# Designing a minibinder for Ditylenchus dynein light chain

The edge of a beta strand poses a chemical problem for a binder. Its backbone offers hydrogen bonds, but water can make those too, so a partner has to pair with it while also suiting the side chains nearby. On dynein light chain from Ditylenchus, such a strand lies beside a helix, and the two present a mixture of hydrophobic, polar and charged groups. The challenge is to cover the greasy parts without leaving polar atoms stranded.

Target sequence: MYLKSCDYKVIEAEIFLSTVEDRTLQAICDLAWMALQKFSQPTDMAAFLKENCDQSFGASWQCIVGKTFGSFVSVDCANMLNFRIGKTVFLLYKTYSEDEFQVIKSSVRSIKI

Starting minibinder, 72 residues long: PPRSVILMILDRDGNILVSLVLPVPDEPEAVRVYERNVRLGGEDVRLRLRVHWRWNPERESFDAEVLDIEIL

Predicted complex (target, then binder):
Amino acid sequence: MYLKSCDYKVIEAEIFLSTVEDRTLQAICDLAWMALQKFSQPTDMAAFLKENCDQSFGASWQCIVGKTFGSFVSVDCANMLNFRIGKTVFLLYKTYSEDEFQVIKSSVRSIKI
Amino acid sequence: PPRSVILMILDRDGNILVSLVLPVPDEPEAVRVYERNVRLGGEDVRLRLRVHWRWNPERESFDAEVLDIEIL
């Protein structure tokens, strides 16, 4: 049985970098599409993605959304992805996980002026 | 790492019916056939997709045209 082309649409997510499993990549790209449908502001899209990724894959995710931006970050190499849907670019990475994180609290008092 | 594209197949309302991780070709233009087990409409089915890939130098990425989707 064939799907009729009038019954569906196709959208691409272009993968620039992924160090996550394909199933995780697919899930995050699906979330990014949902964010694009629900929100008009990149900040709201980023919050939606971060919150859902924290919930689904453990804390703590960071998310940057925009049409153009530069970035340079140090991350766990197993938890980074960068992709584009349409004109919108997404960068996601995990800075720590509850299983791997040993909390050493350091209190940095006041910034010198 | 292998280059890939996520193809999202949407219904007419923009809801995701299925999304697929597909490896892109090494050539600047190719037709590829993919078979995948997916969940569609609450059922587990096997899909066969025929995709025409064309390199777009302006975007520095592949354009994908789905030629047909068959439920096996």

All structures and binding effects here are computational predictions, with no experimental measurements behind them.

In the starting model, binder strand 1 pairs with the target strand at K9, I11 and A13. Binder strand 2 lies near the target helix that carries Q26, C29, D30 and W33, and binder strand 5 reaches the target's N-terminus. Each round mutates the parent sequence, meaning the best design so far, and is compared with it.

Round 1. The sequence containing I16->T and R59->F is predicted to bind more loosely, so neither mutation is kept. Binder loop residue I16 rests against target D30 and W33, whereas threonine only grazes D30. In another binder loop, phenylalanine gives up R59's salt bridge to target E14 and its backbone hydrogen bond to target R84, lying instead against target R84 and K87. Either the lost tryptophan packing or the lost polar contacts could be responsible.

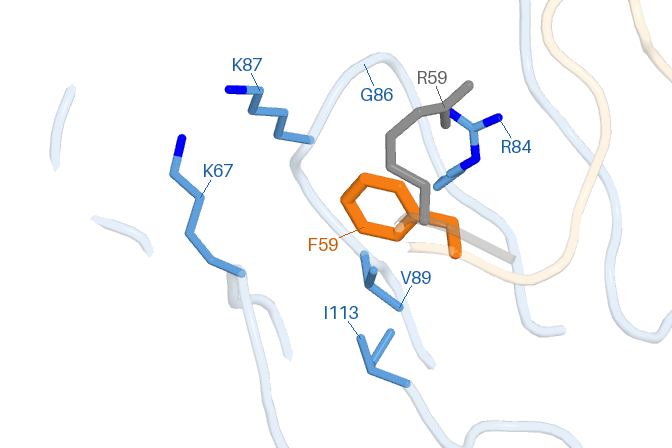
R59->F, with the old binder laid onto the new pose, showing the old side chain in gray, the new one in orange and target residues including R84, G86 and K87 in blue. The close-ups each come from a single predicted structure, whose polar contacts are dashed; the discussion ignores those that don't recur across predictions.

Round 2. With L20->R, predicted binding holds about steady. Leucine and arginine at this strand 2 position both make only glancing contact with target Q26, which may be why so large a change in chemistry matters so little. The starting design remains the parent sequence.

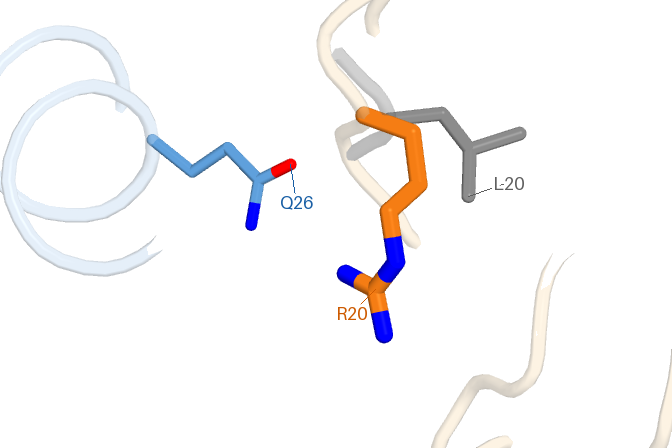
L20->R beside target Q26.

Round 3. The I9->L variant is likely on par with the parent sequence in computed binding, and is not kept. On strand 1, isoleucine touches target Y8 and V10, while leucine here retains only Y8. The two side chains are equal in size and similarly hydrophobic, and the difference in branching appears to be tolerated.

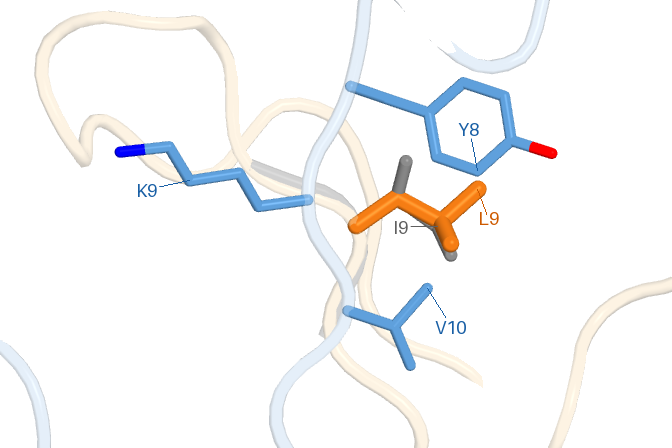
I9->L with target Y8, K9 and V10.

Round 4. Given M8->I and V21->T, the variant is expected to surpass the parent sequence in binding the target. On strand 1, binder position 8 keeps its backbone hydrogen bond and packing with target I11, but trades contacts with target W33 and I85 for one with C29 on the helix. On strand 2, threonine stays against target D22 and forms a hydrogen bond to target Q26, which valine merely touches. Binder R12 also gains a salt bridge to target D7, while binder G14 and S19 lose backbone hydrogen bonds.

Isoleucine's branched side chain suits a strand, and threonine offers the glutamine a hydroxyl in a valine-like shape. Either could help, and their effects cannot be separated here. Both mutations enter the parent sequence.

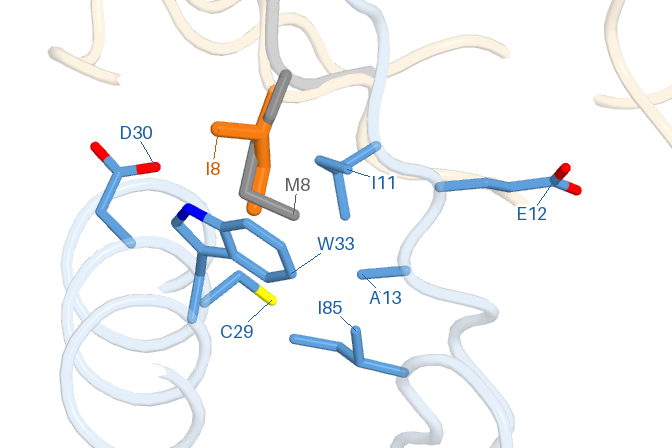
M8->I among target residues including I11, C29, W33 and I85.

Round 5. Within the binder, L7->E and L10->Y together greatly decrease predicted affinity, and both are discarded. Binder L7, on strand 1, lies across target V10 and E12. Glutamate keeps those contacts but brings a negative charge close to that of E12. Further along the strand, tyrosine preserves L10's backbone pairing with target K9 and its packing against K9, I11 and W33, and adds target V10. Charge repulsion is a plausible cause, although the bulkier ring may also contribute.

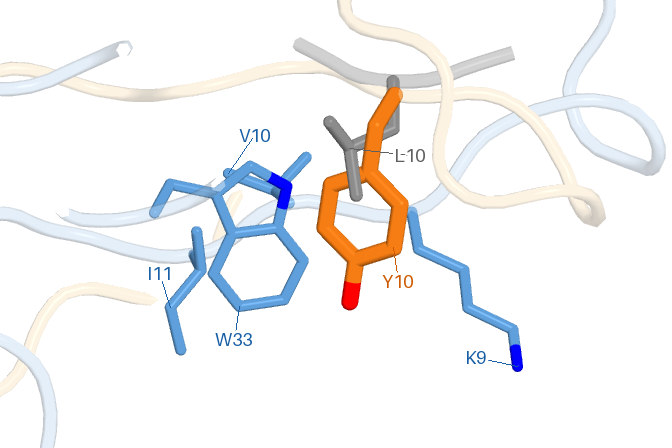
L10->Y with target K9, V10, I11 and W33.

Round 6. The sequence containing D68->E is modelled to bind about as tightly as the parent sequence, which stays in place. Either acid at this strand 5 position leans on target Y2, so the extra methylene seems to add little. New contacts from binder P2 to target E14 and F16 bring no clear benefit.

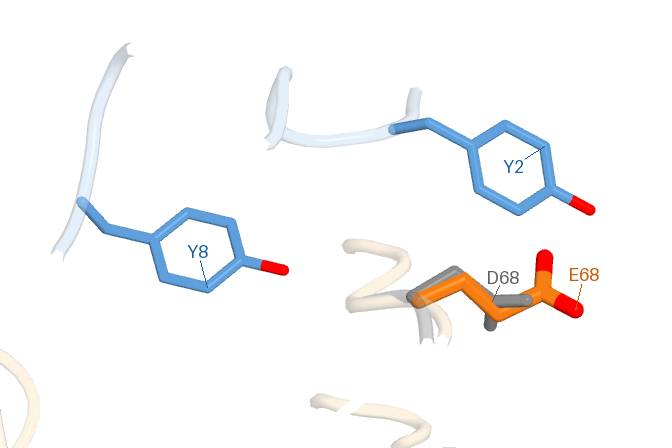
D68->E near target Y2 and Y8.

Round 7. With L7->I and I69->V, predicted binding worsens, and the pair is dropped. Isoleucine at binder position 7 still meets target V10 but loses leucine's contact with target E12. On strand 5, valine retains I69's backbone hydrogen bond to target L3 and its packing with target L3 and Y8. The visible loss is at position 7, but the smaller valine could also fill its site less well.

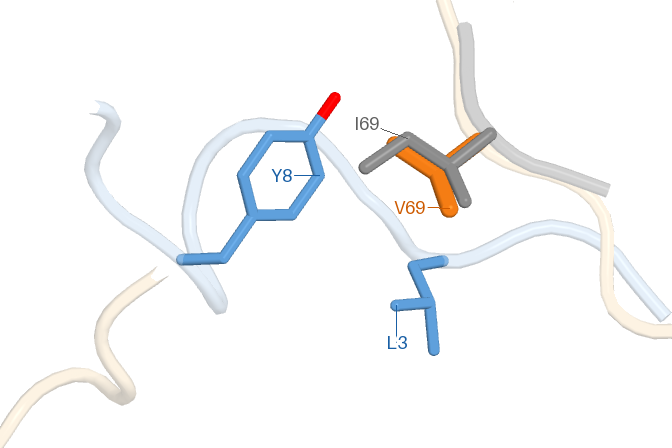
I69->V with target L3 and Y8.

Round 8. The S61->Q variant is computed to bind roughly on par with the parent sequence, so serine stays. On strand 5, serine hydrogen-bonds to target E14. The longer glutamine still touches E14 but bonds to target R84 instead, which looks like an even exchange of polar partners.

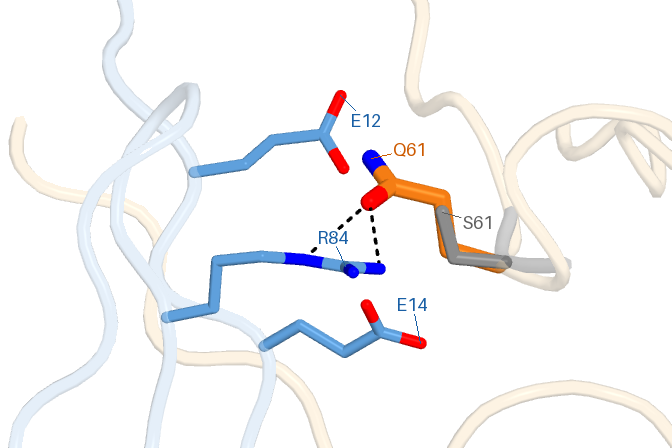
S61->Q with target E12, E14 and R84.

Round 9. Given I9->L and L10->V, the variant is expected to roughly equal the parent sequence in binding. Leucine at binder position 9 keeps contact with target Y8 and V10. Valine at position 10 keeps the backbone bond to target K9 and still reaches target K9, I11 and W33. These modest hydrophobic swaps appear to preserve the fit of strand 1, and neither is carried forward.

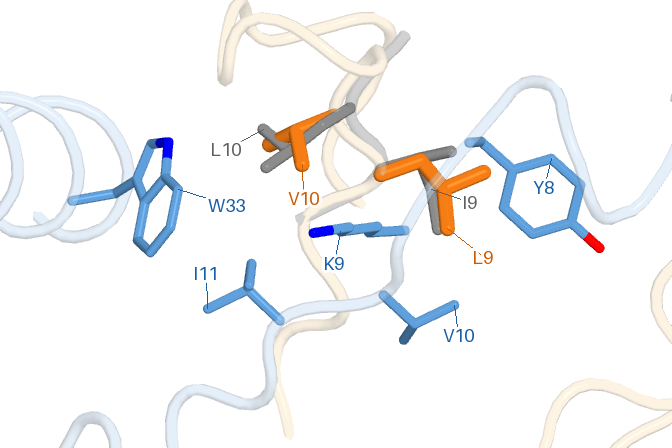
L10->V and I9->L along target Y8, K9, V10, I11 and W33.

Round 10. Made alone in the current parent sequence, I9->L leaves predicted affinity about the same. This time leucine holds on to target V10 and loses Y8, the reverse of round 3. Exactly which neighbour it touches seems unimportant, and the parent sequence keeps isoleucine.

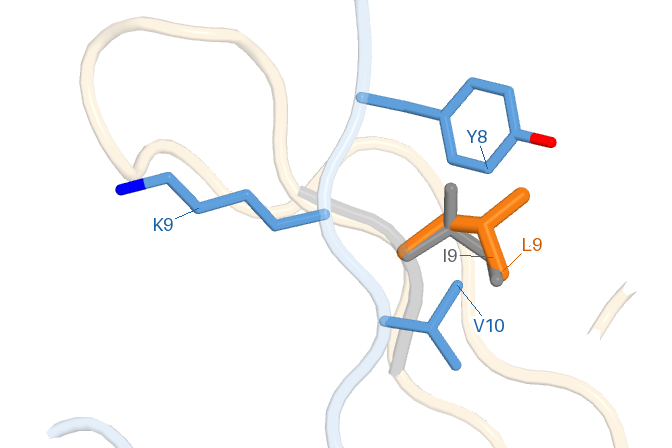
I9->L beside target Y8, K9 and V10.

Round 11. The sequence containing L7->H is predicted to bind more loosely and is set aside. Histidine touches target V10 and E12, as leucine does, while binder A64 loses its backbone hydrogen bond to E12. A flat, polar ring may suit this partly hydrophobic spot less well. This single mutation ties a cost directly to position 7, and a preference for leucine's shape and hydrophobicity would also fit rounds 5 and 7.

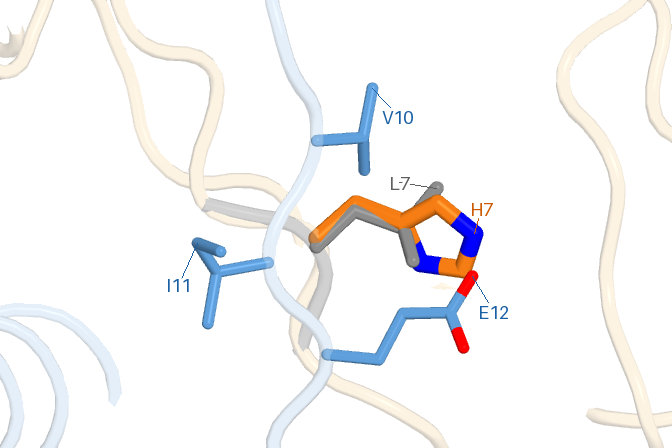
L7->H with target V10, I11 and E12.

Round 12. With L20->Y and E70->D, predicted binding worsens sharply, so neither is kept. Tyrosine at binder position 20, like leucine, scarcely reaches target Q26. On strand 5, E70 lies against target Y2 and hydrogen-bonds to it, but the shorter aspartate has no lasting target contact. Binder D68 also loses Y2, and binder I69 loses its backbone bond to target L3. This pattern suggests a loosened hold on the target's N-terminus, though an effect of the new tyrosine cannot be excluded.

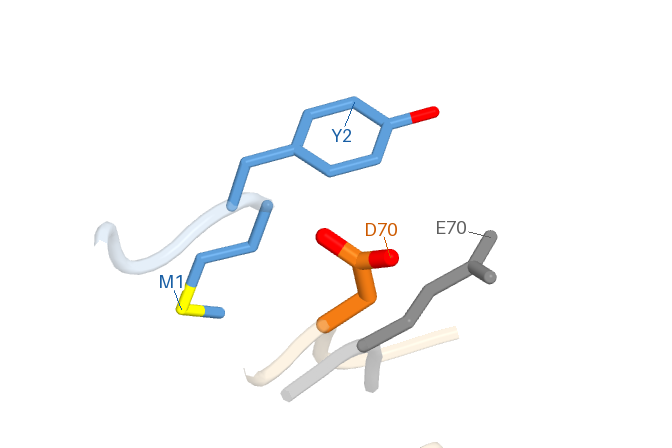
E70->D near target M1 and Y2.

Round 13. Within the binder, D68->N does not appreciably alter predicted affinity and is not adopted. Asparagine sits against target Y2 just as aspartate does. Together with round 6, this suggests that the position needs neither a negative charge nor an exact length.

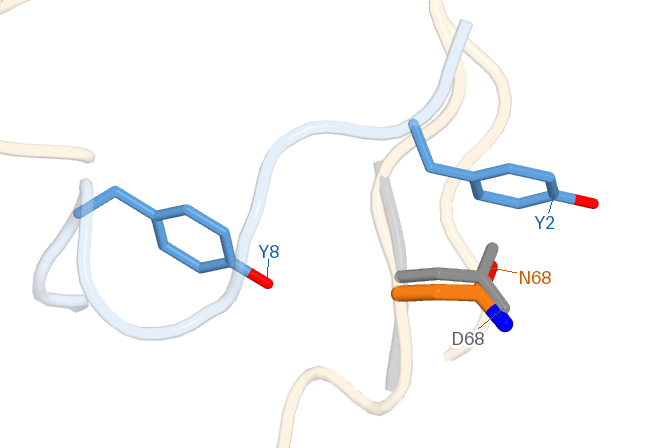
D68->N with target Y2 and Y8.

Round 14. Given R59->D and D63->K, the variant is expected to bind about as well as the parent sequence, which is retained. Aspartate in the binder loop loses the salt bridge to target E14, but keeps the backbone bond to target R84 and removes a positive charge from beside it. Lysine on strand 5 ends D63's like-charge pairing with target E12, yet hardly contacts that residue. Gains and losses may cancel, or these charges may simply matter little.

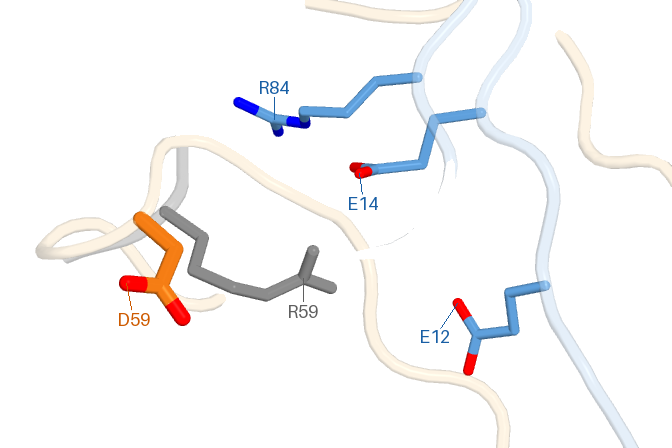
R59->D with target E12, E14 and R84.

Round 15. The F62->M variant is likely level with the parent sequence in modelled binding, and phenylalanine stays. This strand 5 residue only brushes target E12 and E14, and methionine only brushes E12, so there seems to be little interface to gain or lose.

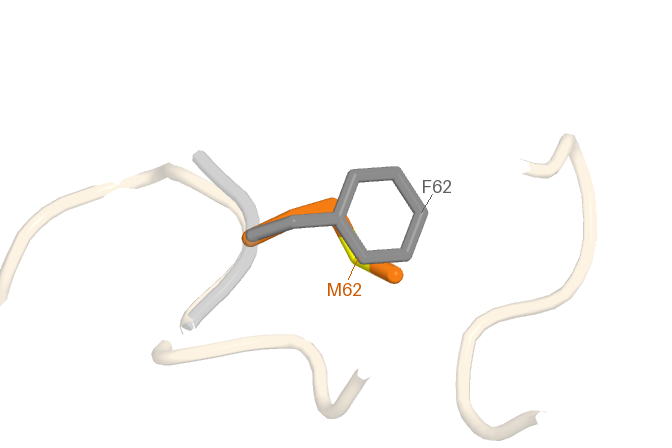
F62->M, with no target residue close enough to be drawn.

Round 16. The sequence containing I6->V is predicted to bind more tightly and becomes the parent sequence. On strand 1, valine keeps the backbone bond to target A13 and the packing with target I15, L25 and C29, while adding contact with target Q26. Binder S19 and T21 both gain backbone hydrogen bonds to Q26. Trimming one carbon may let the binder's sheet settle more comfortably against the helix.

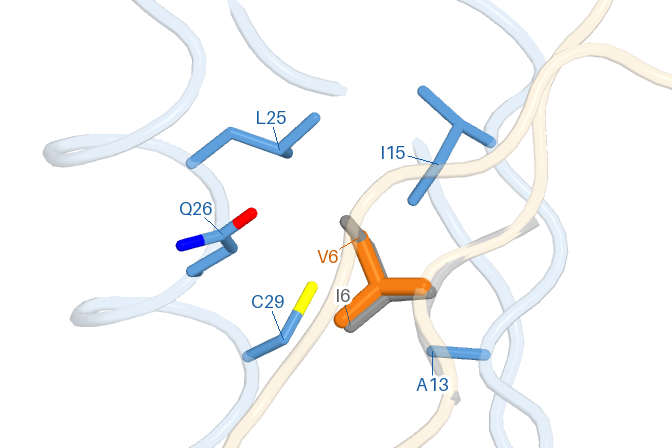
I6->V among target A13, I15, L25, Q26 and C29.

The best design overall carries I6->V, M8->I and V21->T. It is predicted to bind better than the starting design, and its interface is modelled with confidence.

Final sequence: PPRSVVLIILDRDGNILVSLTLPVPDEPEAVRVYERNVRLGGEDVRLRLRVHWRWNPERESFDAEVLDIEIL

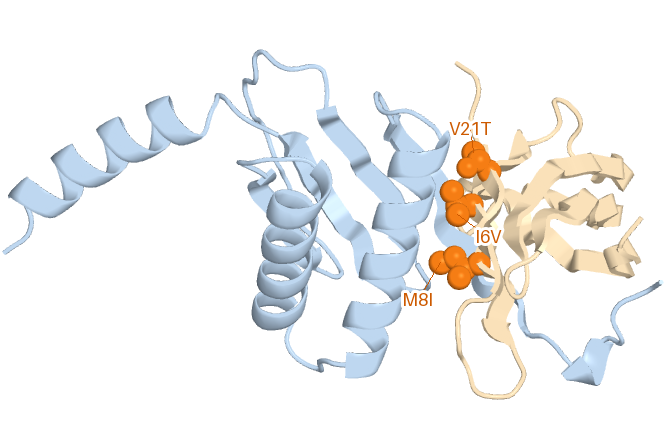
The whole final complex, with the target in pale blue, the binder in pale orange and side chains that differ from the start as orange spheres.

The predictions favor a binder that pairs backbones with this target in two places: binder positions 4, 6, 8 and 10 along target I15, A13, I11 and K9, and binder positions 69 and 71 along target L3 and M1. Facing the helix, they favor compact, branched side chains. Valine at binder position 6 helps on its own, while isoleucine at 8 and a hydrogen-bonding threonine at 21 are supported as a pair.

The models also favor keeping leucine at binder position 7. With less certainty, because these residues change only alongside others, they favor binder I16 against target W33, binder I69 against target L3 and Y8, and binder E70, which is long enough to reach target Y2. Binder positions 9, 61, 62 and 68 tolerate the replacements tried, and position 10 accepts leucine or valine. The changes to avoid are histidine at 7 and, on the evidence of paired mutations, an acid at 7 beside target E12, a small polar residue at 16 and a shortened side chain at 70.